# Editing an antibody against the Rho RNA-binding domain

The target is the RNA-binding domain of transcription termination factor Rho from Mycobacterium tuberculosis.

Target (residues unprefixed): VQPVAGILDVLDNYAFVRTSGYLPGPHDVYVSMNMVRKNGMRRGDAVTGAVRVPKEGEQPNQRQKFNPLVRLDSINGGS

Starting Fv (heavy chain H:, light chain L:, each numbered sequentially): VH: EVQLVQSGAEVKKPGASVKVSCKASGYTFTSYAMHWVRQAPGQGLEWIGYIDLSDGDITYRRKFQGRVTMTADTSTSTVYMELSSLRSEDTAVYYCARSIFMYFPGGGIGYWGQGTLVTVSS VL: DVQVTQSPSSLSASVGDRVTITCRSSQSLSPYGGIYLFSWYLHKPGKAPQLLIYEASKLESGVPDRFSGSGSGTDFTLTISSLQPEDFATYYCQQAKNGLYTFGQGTKVEIK

Predicted complex (target, then binder):
Amino acid sequence: VQPVAGILDVLDNYAFVRTSGYLPGPHDVYVSMNMVRKNGMRRGDAVTGAVRVPKEGEQPNQRQKFNPLVRLDSINGGS
Amino acid sequence: EVQLVQSGAEVKKPGASVKVSCKASGYTFTSYAMHWVRQAPGQGLEWIGYIDLSDGDITYRRKFQGRVTMTADTSTSTVYMELSSLRSEDTAVYYCARSIFMYFPGGGIGYWGQGTLVTVSS
Amino acid sequence: DVQVTQSPSSLSASVGDRVTITCRSSQSLSPYGGIYLFSWYLHKPGKAPQLLIYEASKLESGVPDRFSGSGSGTDFTLTISSLQPEDFATYYCQQAKNGLYTFGQGTKVEIK
């Protein structure tokens, strides 16, 4: 896993941690809507946590569209 | 070689519960979401909800909220769907089905179990 | 809830025909990075459904290229360029919006 920090954007079916500002970018991190709801996260929150990045040579029947947030460490400086 | 093998047909009376199992093999069980979808006789496909095994996210269609429970046993790579307070209109074939992308339930539902017929009759 | 309406509900066709099925959502999809969460499935009685198209236009592995998908916003289309005997089935579209996964009511493609 790798550390991540950015601004939460909450969309219709997705949430993402924007690592390059608040517009869509190639390194944005996917956040499940359940995690958003459970933690009371809002669009614009400053988020830190850990992201899972796929390694080369993973099984051929496994496809990863986005890098997921796997651990939430802080919201706006608080845990 | 992804396989999803479901438990056998069930016959239930109104008011009872049913628990359908879905045993997965051929992939990393804890990296994907498992959807449940049903089809009543003469009707189309109806989405029930999913359990995302990668983060524990469980989401149900509002219609089923309060009557459905989805669980998993990672030691046996098995997902369960329990539907309670059964009615005749719950008679359907129930499918488990895996998302196509790791860590993301929304990209399509690509691998389906063989289906489990649940019949609710008095 | 978002409603998704397929048309037609059924059609009769011959082998070799071009077939077009449409779905209309009651609410416009908002893509992320140009990606629409919209899929098409084939379903035959006694068989499990089969994913044909994901992300509106991408062909799932192992699906023949006579199947294609297009569309944006509220209107999405599945096309079978030359119908084959194994294509007589019921087809479903499916969208994701607001955390909900909604199937259309289905289109039955029958042999003429």
């Amino acid at each position: 896993v790798q550390p991540v920090a950015g601004i939460l954007d909450v969309l219709d079916n997705y949430a993402f941690v924007r690592t390059s500002g608040y517009l869509p970018g190639p390194h944005d991190v996917y956040v499940s809507m359940n995690m958003v709801r459970k933690n009371g996260m809002r669009r614009g929150d400053a988020v830190t946590g850990a992201v899972r990045v796929p390694k080369e040579g993973e099984q051929p029947n496994q496809r990863q569209k986005f890098n997921p947030l796997v651990r939430l460490d802080s919201i706006n400086g608080g845990s | 070689e992804v396989q999803l093998v479901q438990s056998g047909a069930e016959v239930k009376k109104p008011g009872a519960s049913v628990k359908v199992s879905c045993k997965a093999s051929g992939y990393t069980f804890t990296s994907y979401a498992m959807h449940w979808v049903r089809q009543a006789p003469g009707q189309g496909l109806e989405w029930i909800g999913y359990i995302d095994l990668s983060d524990g996210d469980i989401t149900y269609r509002r219609k089923f909220q309060g009557r459905v429970t989805m669980t998993a046993d990672t030691s046996t790579s098995t997902v369960y769907m329990e539907l309670s307070s059964l009615r005749s209109e719950d008679t359907a074939v129930y499918y488990c089905a895996r998302s196509i992308f790791m860590y993301f339930p929304g990209g399509g539902i690509g691998y389906w179990g063989q289906g489990t017929l649940v019949t609710v009759s008095s | 809830d978002v409603q998704v309406t397929q048309s037609p509900s059924s059609l009769s066709a011959s082998v070799g025909d071009r077939v077009t099925i449409t779905c209309r959502s009651s609410q416009s999809l908002s893509p992320y990075g140009g990606i629409y969460l919209f899929s098409w499935y084939l379903h035959k009685p006694g068989k499990a459904p089969q994913l044909l198209i994901y992300e509106a236009s991408k062909l799932e592995s192992g699906v023949p290229d006579r199947f294609s998908g297009s569309g944006s916003g509220t209107d999405f289309t599945l096309t079978i360029s030359s119908l084959q005997p194994e294509d007589f089935a019921t087809y479903y579209c499916q969208q994701a919006k607001n955390g909900l996964y909604t199937f259309g009511q289905g289109t039955k493609v029958e042999i003429k």

All structures and binding changes here are computed predictions, not laboratory measurements.

## Design 1

Problem: In CDR-H3, H:F101 rests against R63 and K65. Describe the predicted binding consequence of H:F101->D.

Solution: Decline. Aspartate touches both basic residues but forms no salt bridge, and L:I35 loses K65. Their long hydrocarbon stems may suit a ring better than a short acid.

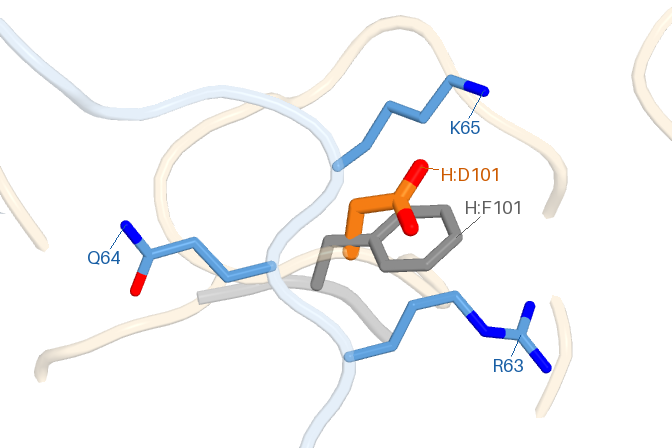
H:F101->D beside R63, Q64 and K65, with the old side chain gray, the new one orange and target residues blue. Each close-up shows one of several predicted models, with close polar atoms joined by dashes; the text goes by what most predictions agree on, which may be fewer bonds.

## Design 2

Problem: H:G106, in CDR-H3, has no stable contact with the target. What's H:G106->F likely to do to binding?

Solution: Likely enhance it. The new ring meets Y14, plausibly burying surface that glycine cannot cover. This design becomes the incumbent, the base for further edits.

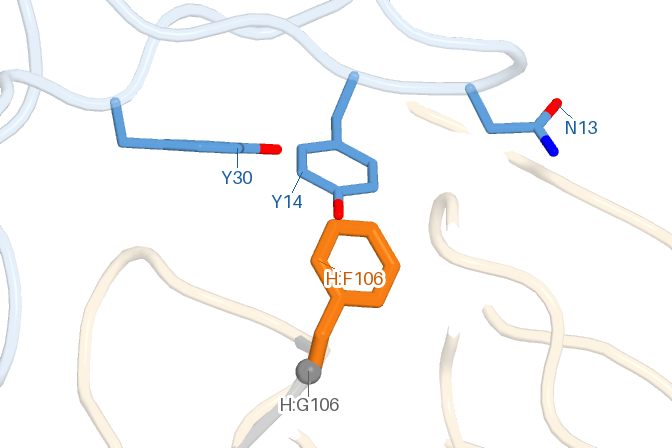
H:G106->F near N13, Y14 and Y30, with the old binder laid onto the new pose.

## Design 3

Problem: H:Y103, in CDR-H3, lies against R52, Q64 and P68. What does H:Y103->V do to affinity?

Solution: Reduces it, the prediction says. Valine keeps P68 and finds Y30 but gives up R52 and Q64, probably because it is too short to span the site.

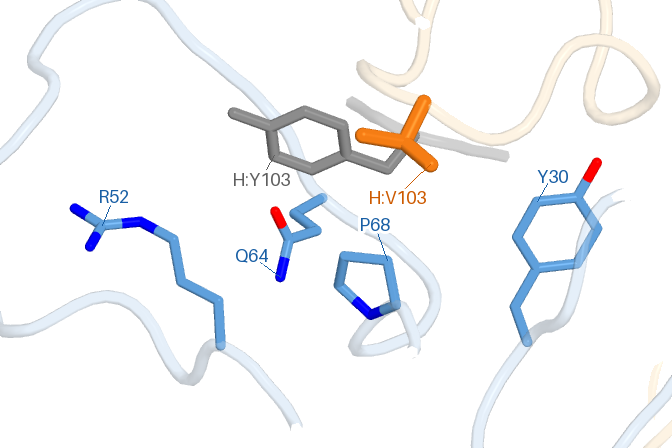
H:Y103->V among Y30, R52, Q64 and P68.

## Design 4

Problem: H:Y103 contacts R52, Q64 and P68, while framework residue L:Y54 grazes R63. In what direction, if any, would H:Y103->M/L:Y54->M move binding?

Solution: Downward, as modelled. H:M103 reaches R52, P68 and V70 but misses Q64, and L:M54 still only brushes R63. Flexible chains may replace rigid rings poorly here, though neither edit can be blamed alone.

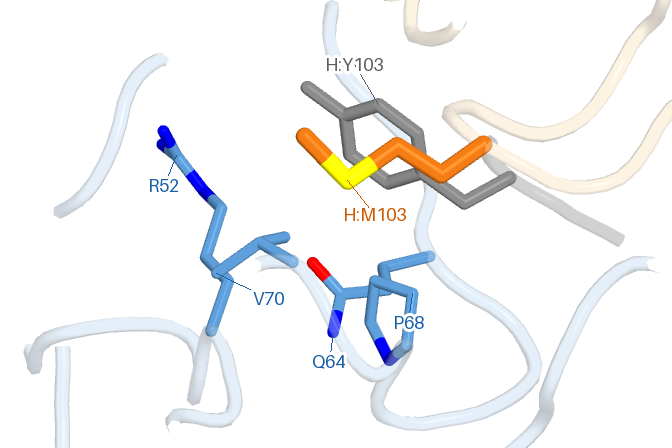
H:Y103->M with R52, Q64, P68 and V70.

## Design 5

Problem: H:F101 still sits on R63 and K65. What is the predicted binding consequence of H:F101->W?

Solution: Decline. Tryptophan keeps both partners and adds Q64, while H:G26 gains a backbone hydrogen bond to N61. These contacts do not explain the loss. Since aspartate also falls short, phenylalanine's size and shape may matter.

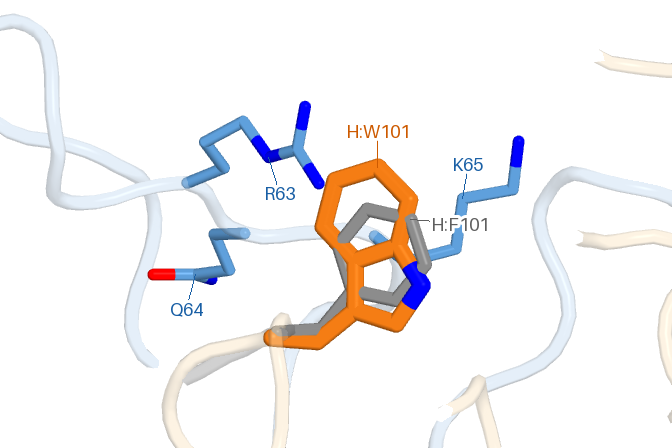
H:F101->W beside R63, Q64 and K65.

## Design 6

Problem: H:F104, in CDR-H3, nestles against Y30 and F66. L:N98, in CDR-L3, touches D12 and makes a backbone hydrogen bond to N13. What's H:F104->N/L:N98->I likely to do to binding?

Solution: Likely diminish it greatly. The binder cannot be placed reliably, so its new contacts are unknown. Breaking up the aromatic cluster is a plausible cause, but the two edits are not separated.

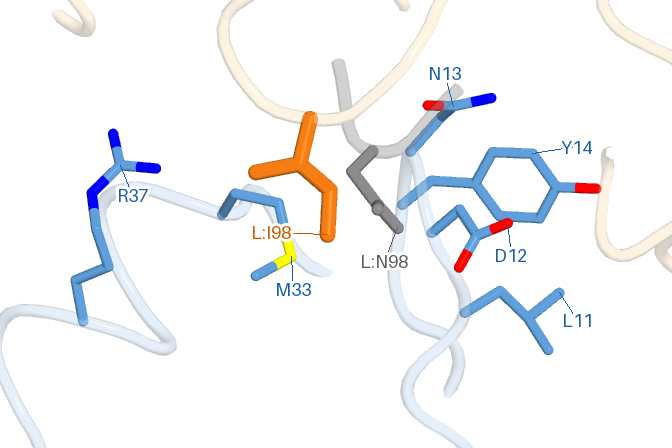
L:N98->I near D12, N13 and Y14, with the old binder laid onto the new pose.

## Design 7

Problem: H:I100, in CDR-H3, leans on R63. What does H:I100->N do to affinity?

Solution: Leaves predicted affinity about the same. Asparagine hydrogen-bonds to R63, and H:Y103 loses its packing against R52. The polar gain may simply offset lost packing. The incumbent stays.

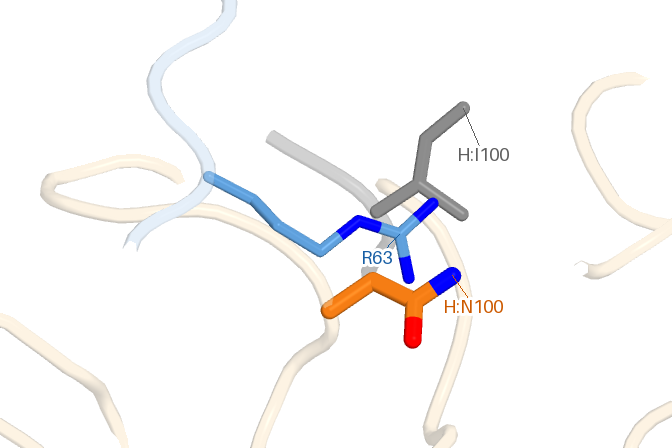
H:I100->N next to R63.

## Design 8

Problem: H:Y103 meets R52, Q64 and P68, and L:N98 meets D12 and N13. In what direction, if any, would H:Y103->E/L:N98->L move binding?

Solution: No clear direction; predicted binding stays put, as does the incumbent. Glutamate forms a salt bridge with R52, perhaps compensating for the missing ring. Leucine keeps the D12 contact and the backbone bond to N13, which needs no polar side chain.

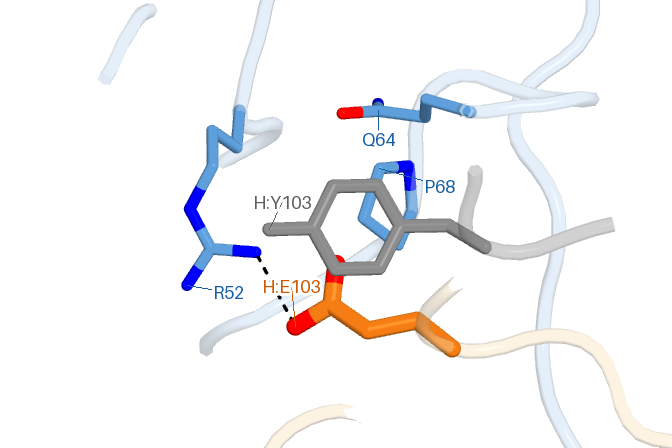
H:Y103->E with R52, Q64 and P68.

## Design 9

Problem: H:M102, in CDR-H3, lies along Q62, R63 and Q64, bonding backbone to backbone with R63. L:G33, in CDR-L1, scarcely reaches P24. Briefly describe the predicted binding consequence of H:M102->Q/L:G33->R.

Solution: Slight improvement. Glutamine retains methionine's contacts and adds a hydrogen bond to Q62, while arginine stretches over P24, G25 and P26. H:F106 loses Y14, but L:Y32 picks it up. Either the new bond or the wider loop coverage could be responsible. Both edits join the incumbent.

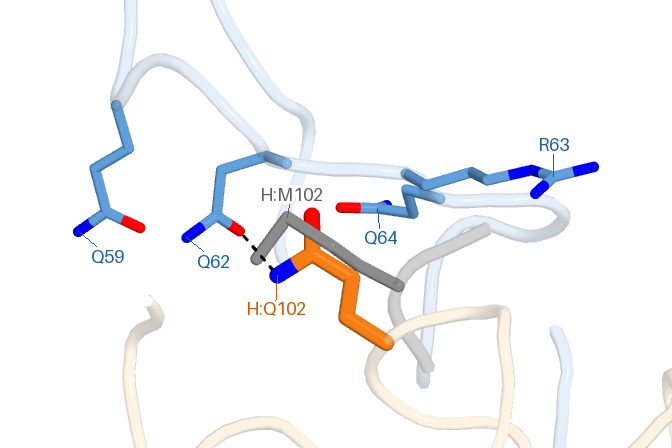
H:M102->Q alongside Q59, Q62, R63 and Q64.

## Design 10

Problem: L:L37, in CDR-L1, touches N13 and Y14. What's L:L37->F likely to do to binding?

Solution: Likely next to nothing. Phenylalanine holds Y14 and exchanges N13 for F66, apparently an even trade. The edit is not kept.

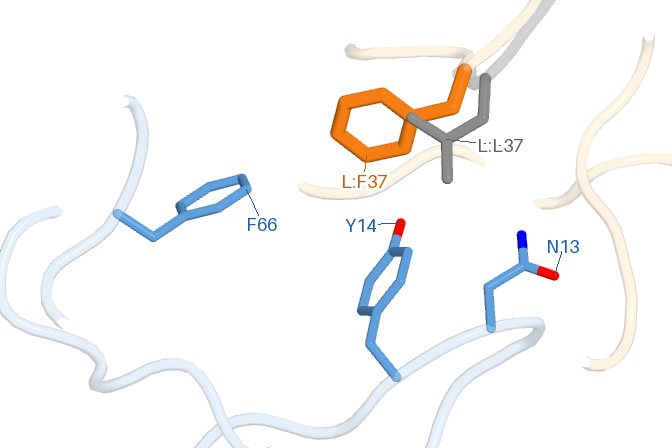
L:L37->F near N13, Y14 and F66.

## Design 11

Problem: H:I100 offers R63 a nonpolar surface. What does H:I100->E do to affinity?

Solution: Reduces predicted affinity. Glutamate forms a salt bridge with R63, but the hydrogen bonds from L:Y54 to R63 and from H:T28 to Q62 disappear. Since neutral asparagine is tolerated, the cost may lie in stripping water from a charge or disturbing R63's other partners.

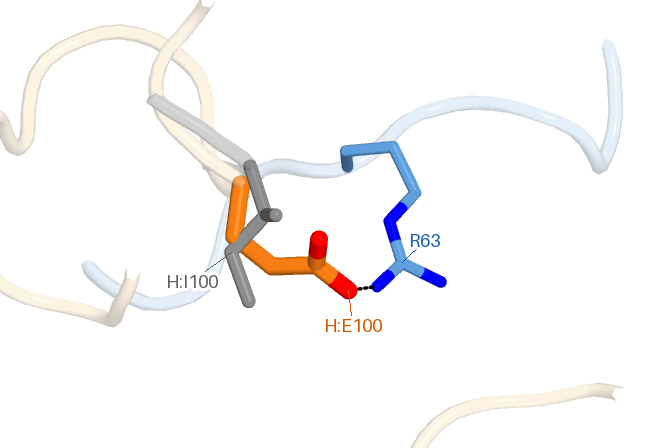
H:I100->E next to R63.

## Design 12

Problem: In CDR-L3, L:N98 and L:G99 each make a backbone hydrogen bond to N13. In what direction, if any, would L:N98->F/L:G99->L move binding?

Solution: Neither way; computed binding is roughly level. Both bonds survive, L:F98 touches D12, and L:L99 covers N13 and M33. L:K97 loses its backbone bond to N13, and the added nonpolar bulk seems to bring no net benefit. The incumbent stands.

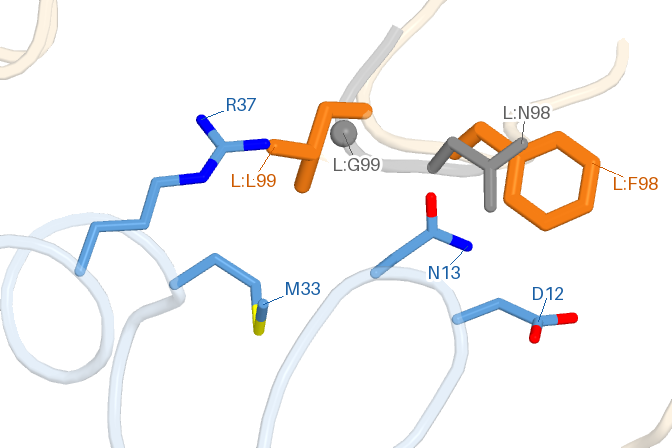
L:N98->F/L:G99->L with D12, N13, M33 and R37.

## Design 13

Problem: L:Y32, in CDR-L1, sits among L11, Y14, F16, P24 and F66 and hydrogen-bonds to D28. Briefly describe the predicted binding consequence of L:Y32->R.

Solution: Essentially none. Arginine keeps L11 and forms a salt bridge with D9, though it approaches the positive R43. L:R33 takes over F16 and H:F106 regains Y14, which may cushion the loss of the ring. The incumbent keeps tyrosine.

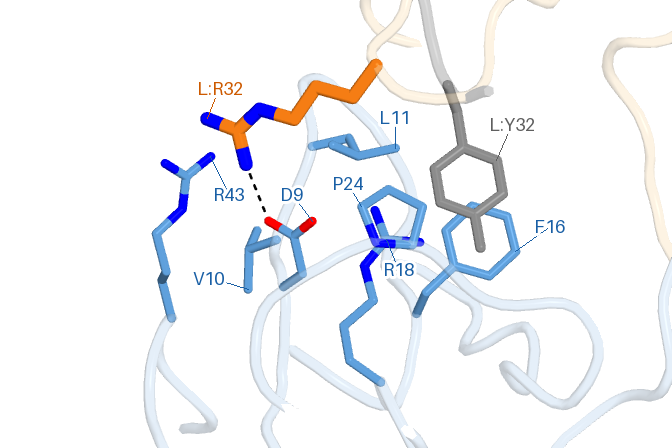
L:Y32->R among D9, L11, F16, P24 and R43.

## Design 14

Problem: H:D55, in CDR-H2, hydrogen-bonds to S32. What's H:D55->F likely to do to binding?

Solution: Likely very little. Phenylalanine settles against P68, while H:D57 bonds to S32 and N34, apparently filling the vacated polar role. The edit is not carried forward.

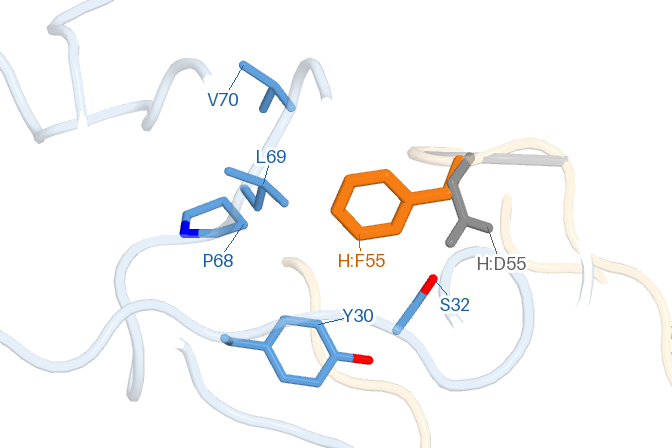
H:D55->F near Y30, S32 and P68.

## Design 15

Problem: L:G99 holds N13 through a backbone hydrogen bond. What does L:G99->Q do to affinity?

Solution: Raises it, by prediction. Glutamine preserves that bond, lies against N13 and M33, and hydrogen-bonds to R37. L:I35 also gains K65 and F66. Leucine makes similar contacts in design 12 without the R37 bond, so the amide tip may be the difference, although that design carries a second edit. This becomes the incumbent.

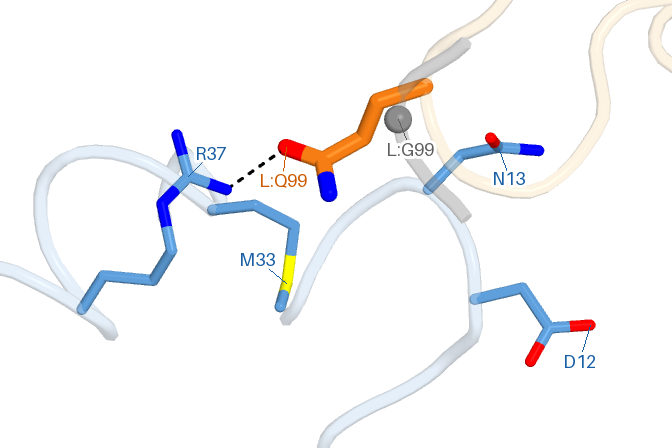
L:G99->Q with D12, N13, M33 and R37.

## Design 16

Problem: H:I100 touches R63, and L:L37 touches N13 and Y14. In what direction, if any, would H:I100->L/L:L37->F move binding?

Solution: Slightly downward, as modelled. H:L100 keeps R63, L:F37 again trades N13 for F66, and L:I35 loses K65 and F66. The neutral result of design 10 casts suspicion on H:L100, but the incumbent has since changed, so the cause is uncertain. Neither edit is kept.

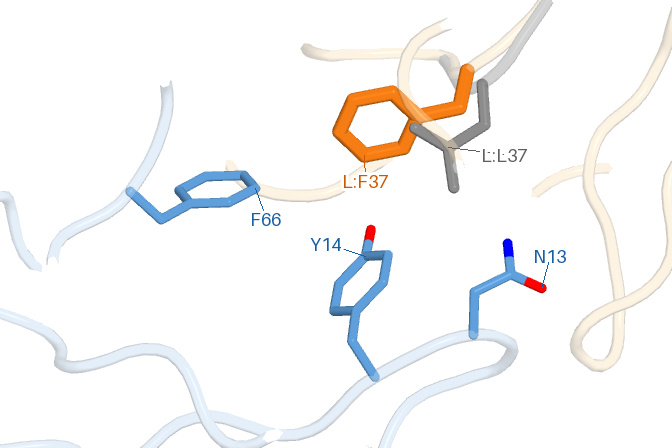
L:L37->F beside N13, Y14 and F66.

## What the target wants

The best overall is design 15, carrying H:M102->Q/H:G106->F/L:G33->R/L:G99->Q. Its predicted binding is far better than the starting antibody's, with moderate confidence in the modelled interface.

Final sequence: VH: EVQLVQSGAEVKKPGASVKVSCKASGYTFTSYAMHWVRQAPGQGLEWIGYIDLSDGDITYRRKFQGRVTMTADTSTSTVYMELSSLRSEDTAVYYCARSIFQYFPFGGIGYWGQGTLVTVSS VL: DVQVTQSPSSLSASVGDRVTITCRSSQSLSPYRGIYLFSWYLHKPGKAPQLLIYEASKLESGVPDRFSGSGSGTDFTLTISSLQPEDFATYYCQQAKNQLYTFGQGTKVEIK

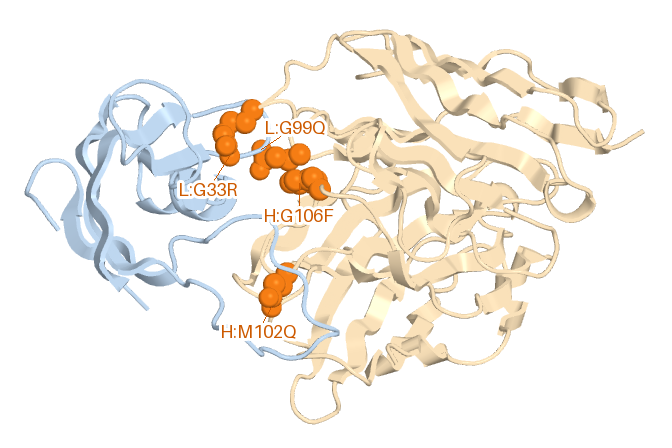
The final complex, with the target pale blue, the binder pale orange and side chains that differ from the start as orange spheres.

The predictions favor an aromatic CDR-H3: phenylalanine at H:101 against R63 and K65, tyrosine at H:103 across R52, Q64 and P68, and phenylalanine at H:104 among Y14, Y30 and F66. Around this core, H:D57, L:E55 and L:E60 pair with R37, K65 and R63 respectively, and the CDR-L3 backbone holds N13.

They also favor giving side chains to glycines near the target: a ring at H:106 beside N13 and Y14, and a long polar residue at L:99 that reaches R37. H:Q102 and L:R33 add a little as a pair. H:55, L:32 and L:37 tolerate the single edits tried.

They disfavor aspartate or tryptophan at H:101, valine at H:103, glutamate at H:100, paired methionines at H:103 and L:54, and above all H:F104->N/L:N98->I. An extra contact or salt bridge does not ensure better predicted binding, so each must be weighed against what it displaces.